Engineer: A glutamate juts from a helix at this site, right beside a leucine. It belongs to ribosomal protein bL12 from Streptomyces antibioticus, and the binder is an antibody Fv.

Target: MALTQDELLAEFEGMTLIQLSEFVKAFEEKFDVTAAAAAPVVVAGGAAGGAAAEAEEEKDEFDVILTGAGDKKIQVIKVVRELTSLGLKEAKDLVDGTPKPVLEKVNKEAADKAAEALKGAGASVEVK

Starting Fv: VH: QVQLVQSGAEVQKPGASVKVSCKASGYTFTDYIINWVRQATGQGLEWMGWMNIKYDIAGYAQKFQGRVTLTRNTSISTAYMELTSLRSEDTAVYYCATPRRSEGGPRTGLDYWGQGTLVTVSS VL: DIQLTQSPSSLSASVGDSVTITCRASQGIEKNLAWYQQRPGKVPEVLIYAASNLQSGVPSRFSGSGSGTDFTLTISSLQPEDVATYYCQKHHGNQYTFGQGTRLEIK

Co-folded model of the target and the binder:
Amino acid sequence: MALTQDELLAEFEGMTLIQLSEFVKAFEEKFDVTAAAAAPVVVAGGAAGGAAAEAEEEKDEFDVILTGAGDKKIQVIKVVRELTSLGLKEAKDLVDGTPKPVLEKVNKEAADKAAEALKGAGASVEVK
Amino acid sequence: QVQLVQSGAEVQKPGASVKVSCKASGYTFTDYIINWVRQATGQGLEWMGWMNIKYDIAGYAQKFQGRVTLTRNTSISTAYMELTSLRSEDTAVYYCATPRRSEGGPRTGLDYWGQGTLVTVSS
Amino acid sequence: DIQLTQSPSSLSASVGDSVTITCRASQGIEKNLAWYQQRPGKVPEVLIYAASNLQSGVPSRFSGSGSGTDFTLTISSLQPEDVATYYCQKHHGNQYTFGQGTRLEIK
Repeated sequence: MALTQDELLAEFEGMTLIQLSEFVKAFEEKFDVTAAAAAPVVVAGGAAGGAAAEAEEEKDEFDVILTGAGDKKIQVIKVVRELTSLGLKEAKDLVDGTPKPVLEKVNKEAADKAAEALKGAGASVEVK
Repeated sequence: QVQLVQSGAEVQKPGASVKVSCKASGYTFTDYIINWVRQATGQGLEWMGWMNIKYDIAGYAQKFQGRVTLTRNTSISTAYMELTSLRSEDTAVYYCATPRRSEGGPRTGLDYWGQGTLVTVSS
Repeated sequence: DIQLTQSPSSLSASVGDSVTITCRASQGIEKNLAWYQQRPGKVPEVLIYAASNLQSGVPSRFSGSGSGTDFTLTISSLQPEDVATYYCQKHHGNQYTFGQGTRLEIK
């Protein structure tokens, strides 16, 4: 008697994040596959529901990387100073030495706000 | 002059939460970050996090990630630190502190400190 | 995370002595380091910022040096009022971690 997709999903809902992680590893080993790359949303819906939840929890820390200052370097330096409380020289050095982290280990909302502020000043920014 | 005035002492049970306020005056509240630092009796200083008032952005020390939330209300120049799931080890004096713009430029040190708020966690 | 280790954890010295406290960072932090004095029962006060700059109003017998990973606070001609715990603090990648402290006593 085979389990339906819905029955399998119900079992996964009862598992802890650690149990789901262990299951994903066993699944990958059994079928000689990796769940890493561009997995379909449907497959990710069950295991990636757990993996997405785990990923969201594990991705609660983001870095905001300044990758370029664009044409408005003075405005970018100002926003860097405001975001970091660095002095003028230190902020200029950060902007001149791109790519450099501006913020590290912040949550998604904080990273997005900082990135928006830097991009609004004309900077190129990566959130990872 | 620059002043940081904190809320009064708190007594809490394990598992509860506490929210400490820090009211700033004597400077433009949005111009400077607020740091939160604690010190258990006879122990060293422990940095908890910073709050960027202008952008409403917080950063946290790894030890406190998930238990501490830093917020602010710019209309009353007040920053807040909320610590949840309290344990006896959280008994400490909690400080807010800020760097200030000196006459010669910005500083990296925490020039101004609140008076401290004693939080006691006892069963 | 970058850790700061102070040495020694405590020391005892006489009035007029010169004392040195070190702070070592687990990774390079350039000159992003401050020194604090906390007298018994008081809030901490900045002594040195940016590794070597004396805070306004701080006596010139206090000095700081270093960059990268190794930093030093020196108190020349120790005075009775220097009884305190001294802390280093780094500012790197928006992390404001303190060292564990060095307790100074006058014998």

Analyst: That is target Glu82. Every structure and outcome here is a computed prediction, with no binding measurements behind it. HC and LC mark the antibody's heavy and light chains, each numbered sequentially.

Engineer: Take HC Y55N with LC G93A. HC Tyr55, in CDR-H2, hydrogen-bonds to target Glu82 and rests against Glu82, Leu83 and Ala117. LC Gly93, in CDR-L3, has no stable contact. Does the pair weaken or strengthen binding?

Analyst: It sharply weakens predicted binding, and no reliable pose emerges. Losing the ring's broad surface is a plausible cause, though the swaps aren't separated.

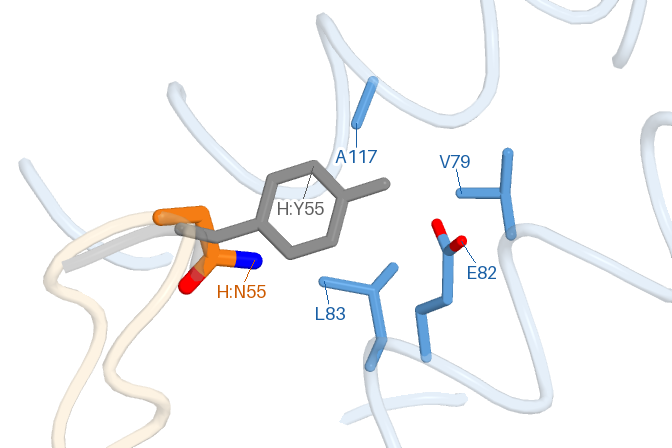
HC Y55N is overlaid on the earlier pose near target Glu82, Leu83 and Ala117, with the old side chain gray, the new one orange and the target blue. In every panel, a dashed line is a polar contact in that particular model; the description keeps to bonds found in a majority of the models.

Engineer: HC Lys54 forms a salt bridge with target Glu82, and HC Ile57 lies against Ala110, Lys113 and Ala114. With HC K54H and I57S, does the binder become less sticky?

Analyst: Yes, far less in the prediction, with no trustworthy pose. Histidine is mostly uncharged and serine offers little nonpolar surface, so either could be responsible.

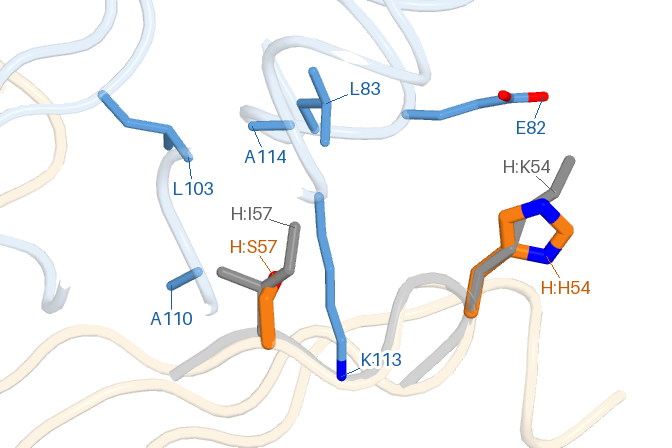
HC K54H and I57S are overlaid on the earlier pose near target Glu82, Ala110, Lys113 and Ala114.

Engineer: HC Ala58 grazes target Val106 and Ala110, while HC Pro106, in CDR-H3, has no settled contact. Is HC A58L plus P106E expected to enhance or reduce affinity?

Analyst: To reduce it. In a different pose, HC Leu58 only brushes Ala110, while HC Glu106 meets target Gly87 and Leu88 and hydrogen-bonds to the Lys89 backbone. These contacts may not make up for the rearrangement.

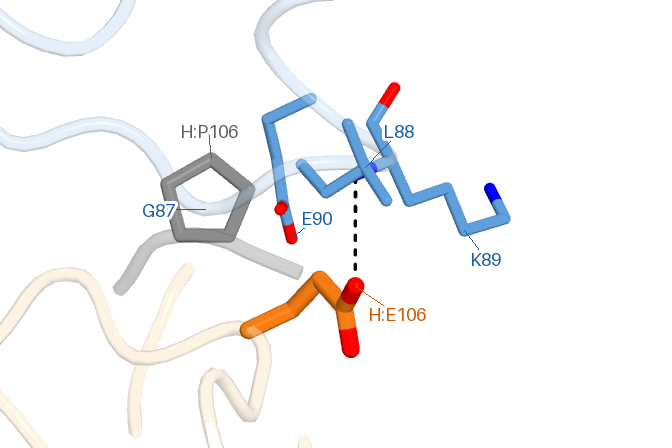
HC P106E is shown near target Gly87, Leu88, Lys89 and Glu90, with the old binder overlaid on the new pose.

Engineer: HC Gly59 skims target Val106, and LC Gly93 has no steady partner. Does HC G59Y with LC G93Q improve affinity over the current lead?

Analyst: No, predicted affinity falls. HC Tyr59 hydrogen-bonds to the target Leu83 backbone and covers Leu103, but the pose shifts and HC Trp50 loses Leu103. LC Gln93 finds no partner. The new ring may displace the tryptophan, though neither swap is isolated.

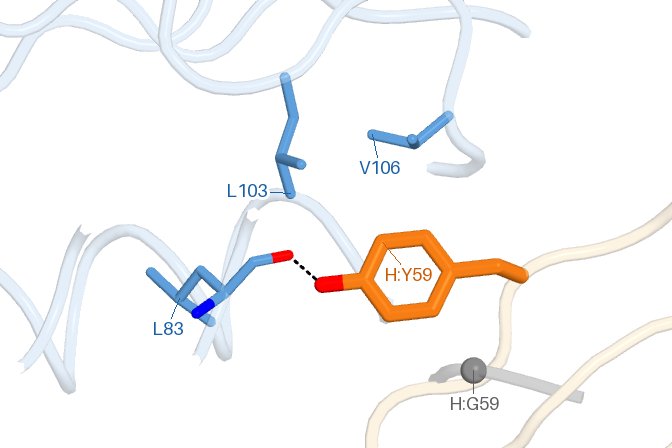
HC G59Y is shown with target Leu83, Leu103 and Val106.

Engineer: HC Y55F removes the hydroxyl that bonds to target Glu82. Does that weaken or strengthen binding?

Analyst: Neither; predicted binding is steady, and the starting design remains the lead. The ring still contacts Glu82, Leu83 and Ala117, and in a shifted pose HC Glu103 gains a salt bridge to target Arg81. The hydroxyl seems dispensable, though that bridge may compensate.

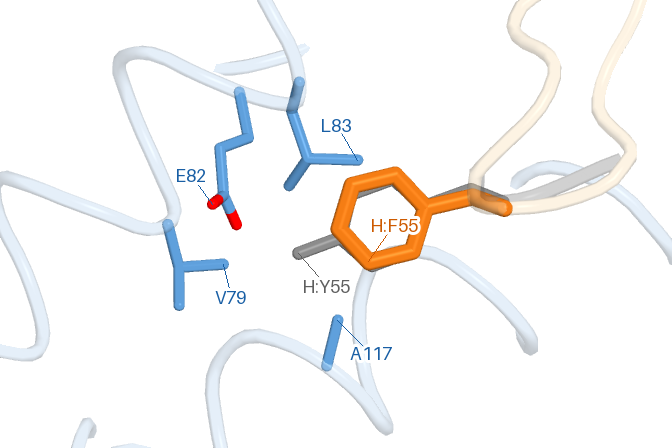
HC Y55F is shown near target Glu82, Leu83 and Ala117, with the old binder overlaid on the new pose.

Engineer: HC Ile57 sits against target Ala110, Lys113 and Ala114. Is the HC I57L mutant less sticky?

Analyst: Yes, as modelled. Leucine keeps those partners, and HC Arg101 even gains target Ser85, so the contacts don't explain the drop. Isoleucine's branching may fit this helix better.

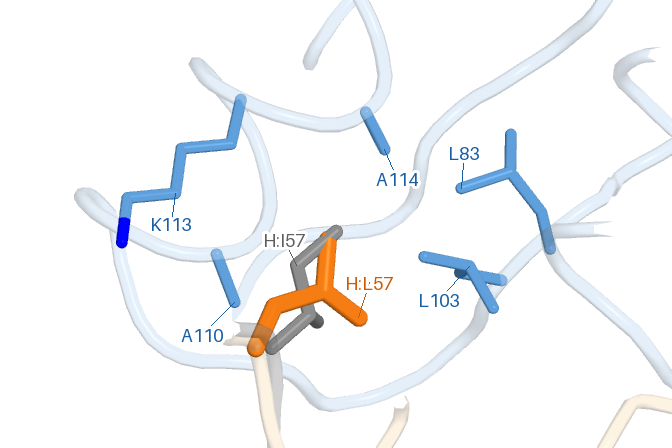
HC I57L is shown with target Ala110, Lys113 and Ala114.

Engineer: HC Gly104, in CDR-H3, makes no lasting contact. Should HC G104D enhance or reduce affinity?

Analyst: It is expected to enhance it, and this mutant becomes the current lead. The aspartate makes no lasting contact either, but HC Ile33 now meets target Thr84, and the HC Ser102 backbone hydrogen-bonds to Arg81. Replacing a flexible glycine may settle the loop.

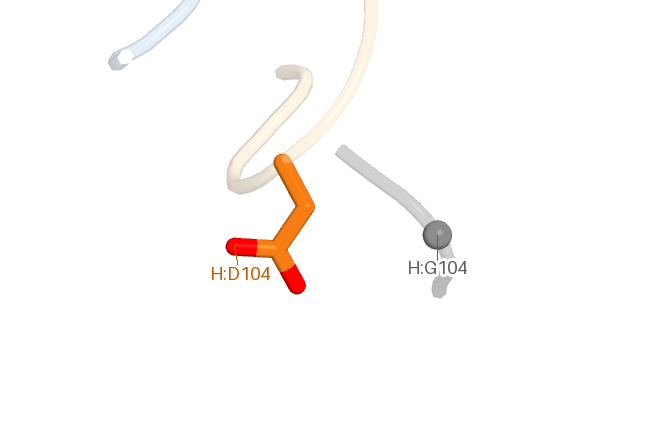
HC G104D is shown with the old binder overlaid on the new pose and no target residue close enough to draw.

Engineer: HC Glu103 lightly touches target Arg81 and Leu88. Does HC E103L bind more tightly than the current lead?

Analyst: No, computed affinity is diminished. Leucine leans on target Glu82 and the pose shifts. The backbone hydrogen bonds from HC Ser102 to Arg81 and HC Arg107 to Glu90 disappear, as does LC Asp1's salt bridge to Lys105. An acid probably suits the neighborhood of Arg81 better.

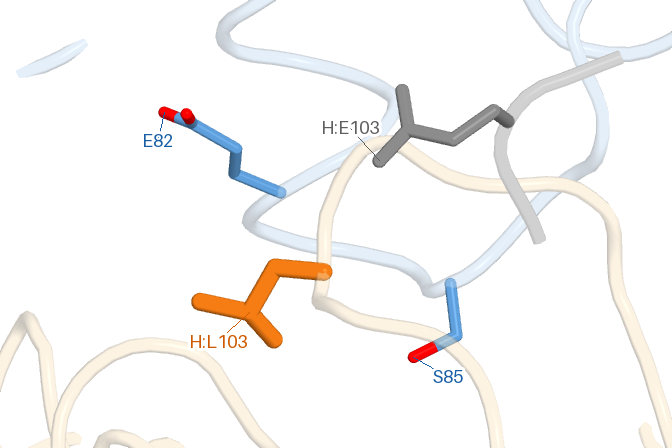
HC E103L is shown near target Glu82 and Ser85, with the old binder overlaid on the new pose.

Engineer: HC Ile33, in CDR-H1, rests on target Thr84. Does HC I33N weaken or strengthen binding?

Analyst: Neither, by prediction, so the lead stays. Asparagine only grazes target Glu82, Leu83 and Ser85, while LC His92 gains a hydrogen bond to Glu104, perhaps offsetting the lost packing.

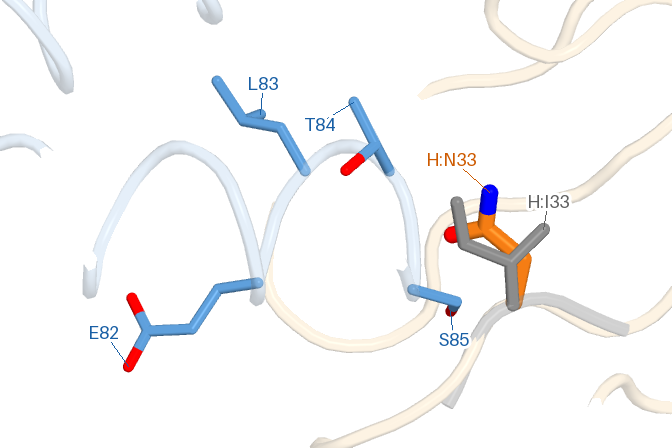
HC I33N is shown near target Glu82, Leu83, Thr84 and Ser85, with the old binder overlaid on the new pose.

Engineer: HC Pro106 now brushes target Glu90. Does HC P106I make the binder less sticky?

Analyst: No, it is predicted to be about equally sticky and isn't kept. Isoleucine presses against Glu90, HC Ile33 reaches target Ser85, and HC Gly105 forms a backbone hydrogen bond with Lys89. But HC Ser102 loses Arg81, so this looks like an even trade.

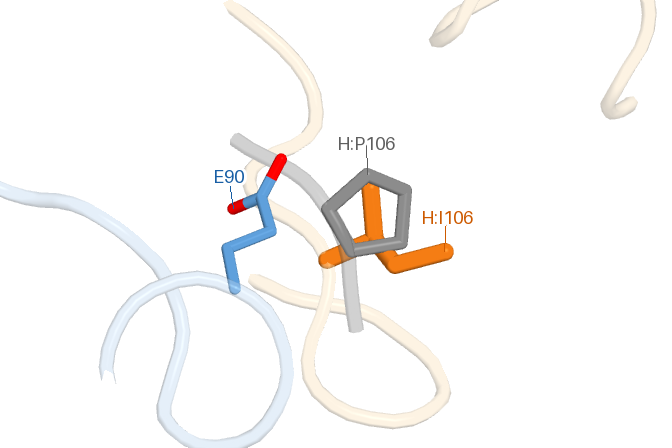
HC P106I is shown beside target Glu90, with the old binder overlaid on the new pose.

Engineer: LC Gly93 now skims target Glu104. Is LC G93I expected to be enhancing or reducing?

Analyst: Expected to be neither, so the lead is unchanged. Isoleucine contacts Glu104 and HC Ile33 gains target Ser85, but the pose shifts and the HC Ser102 and Arg107 backbone bonds go. Gains and losses seem to cancel.

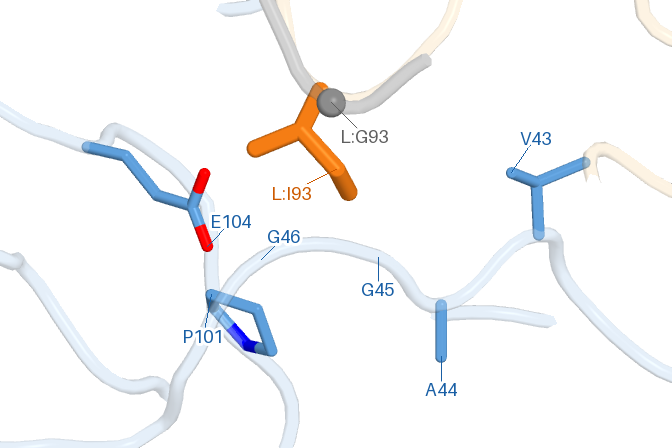
LC G93I is shown near target Pro101 and Glu104, with the old binder overlaid on the new pose.

Engineer: At that same glycine beside target Glu104, does LC G93L improve affinity over the current lead?

Analyst: Yes, predicted affinity rises, and this is the new lead. Leucine nestles against target Pro101, Val102 and Glu104, and LC Gln95 gains a hydrogen bond to the Glu104 backbone. Branching farther from the backbone than isoleucine may let it reach this nonpolar patch without disturbing the pose.

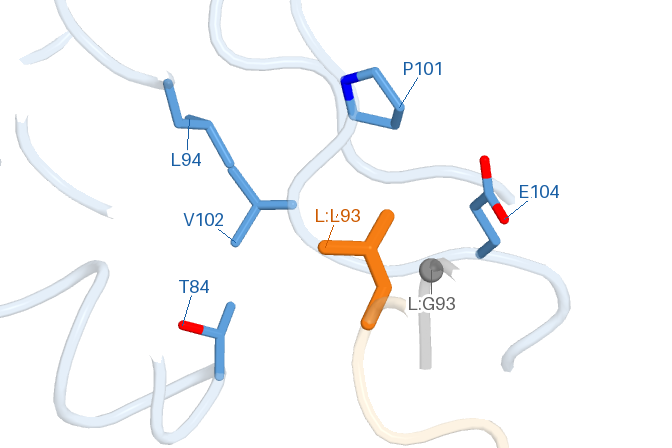
LC G93L is shown with target Pro101, Val102 and Glu104.

Engineer: LC His92 just touches target Glu104. Does LC H92Y weaken or strengthen binding?

Analyst: Modelled binding holds steady, and the swap isn't kept. Tyrosine grazes target Leu94, and LC Leu93 adds Thr84. The larger ring apparently finds little to grip.

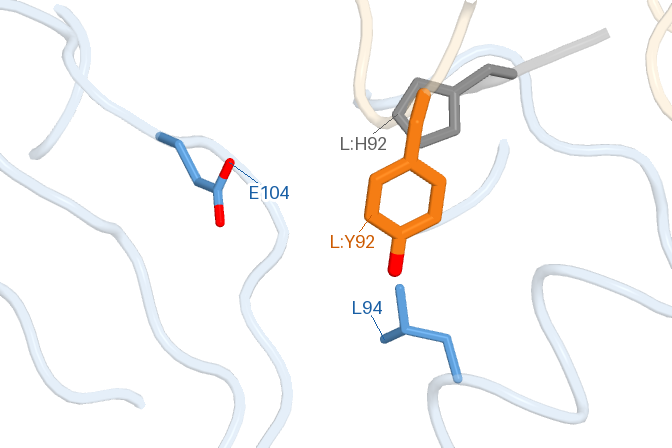
LC H92Y is shown with target Leu94 and Glu104.

Engineer: LC Leu93 covers target Pro101, Val102 and Glu104. LC Asn94 hydrogen-bonds to the target Leu83 backbone and touches Thr84. With LC L93A and N94R, is the binder less sticky?

Analyst: Yes, much less in the prediction. Alanine keeps only Glu104, and arginine lies along Thr84 and Leu103 without the backbone bond. LC Gln95 loses its hydrogen bond too, although HC Pro106 gains target Glu90. Lost packing and lost hydrogen bonds could both contribute.

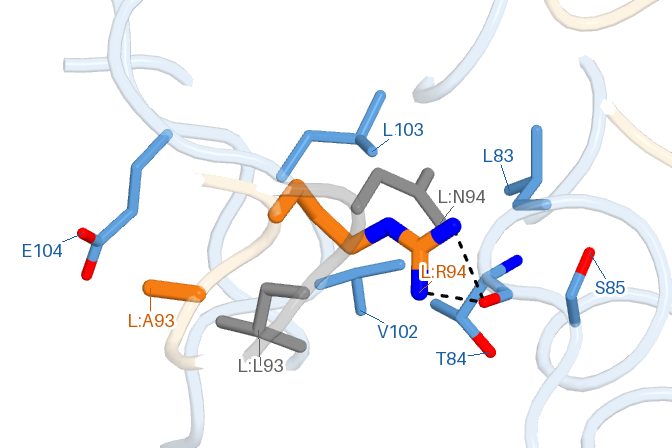
LC L93A and N94R are shown near target Leu83, Thr84, Val102 and Glu104, with the old binder overlaid on the new pose.

Engineer: HC Gly105 brushes target Gly87 and Glu90, and LC Gln95 bonds to the Glu104 backbone. Is HC G105E with LC Q95R expected to enhance or reduce affinity?

Analyst: To enhance it, and both swaps are kept. HC Glu105 only grazes Gly87, while LC Arg95 lies against target Lys105 despite their like charges. LC His92 gains a hydrogen bond to Glu104, and HC Ile57 loses Ala114. These contacts don't clearly explain the gain, and neither swap can be credited alone.

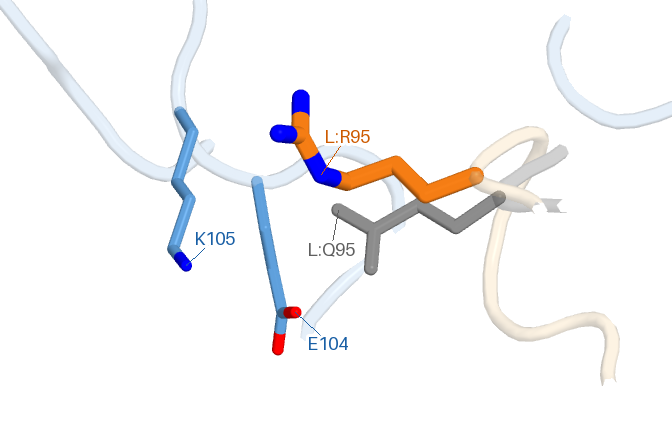
LC Q95R is shown near target Glu104 and Lys105, with the old binder overlaid on the new pose.

Engineer: Which design comes out best overall?

Analyst: That one, carrying HC G104D and G105E with LC G93L and Q95R. Its predicted binding is far better than the start's, and its interface is modelled with confidence.

Final Fv: VH: QVQLVQSGAEVQKPGASVKVSCKASGYTFTDYIINWVRQATGQGLEWMGWMNIKYDIAGYAQKFQGRVTLTRNTSISTAYMELTSLRSEDTAVYYCATPRRSEDEPRTGLDYWGQGTLVTVSS VL: DIQLTQSPSSLSASVGDSVTITCRASQGIEKNLAWYQQRPGKVPEVLIYAASNLQSGVPSRFSGSGSGTDFTLTISSLQPEDVATYYCQKHHLNRYTFGQGTRLEIK

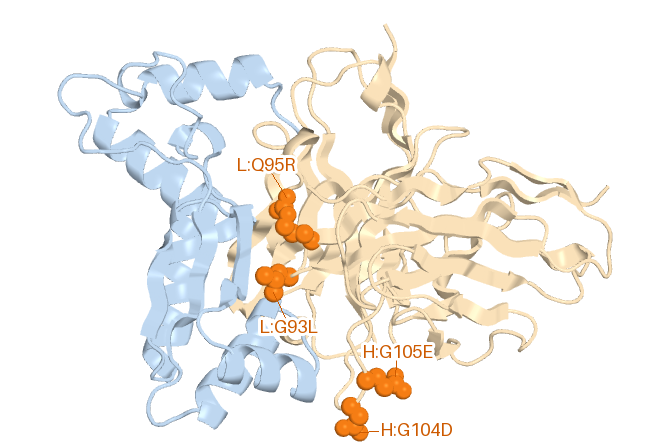
The final complex shows the target in pale blue, the binder in pale orange and the side chains that differ from the start as orange spheres.

Engineer: So what does this target want from a binder?

Analyst: On its helices, the predictions favor an aromatic ring at HC 55 over target Glu82, Leu83 and Ala117, and isoleucine at HC 57 against Ala110 and Lys113. HC Lys54 stays beside Glu82, while the acids HC Asp56 and Glu103 pair with target Lys113 and Arg81. In CDR-H3, aspartate is preferred to glycine at HC 104, probably for loop shape.

Along the target's strand, they favor HC Trp50 on Leu103 and Val106, leucine at LC 93 on Pro101 and Val102, and LC Asp1 opposite Lys105. LC Asn94 ties this side to the target Leu83 backbone.

They argue against leucine at HC 57 or 103. From paired swaps, and so less certainly, they also disfavor shrinking HC Tyr55, HC Ile57 or LC Leu93, replacing HC Lys54 or LC Asn94, and adding bulk at HC 58 or 59.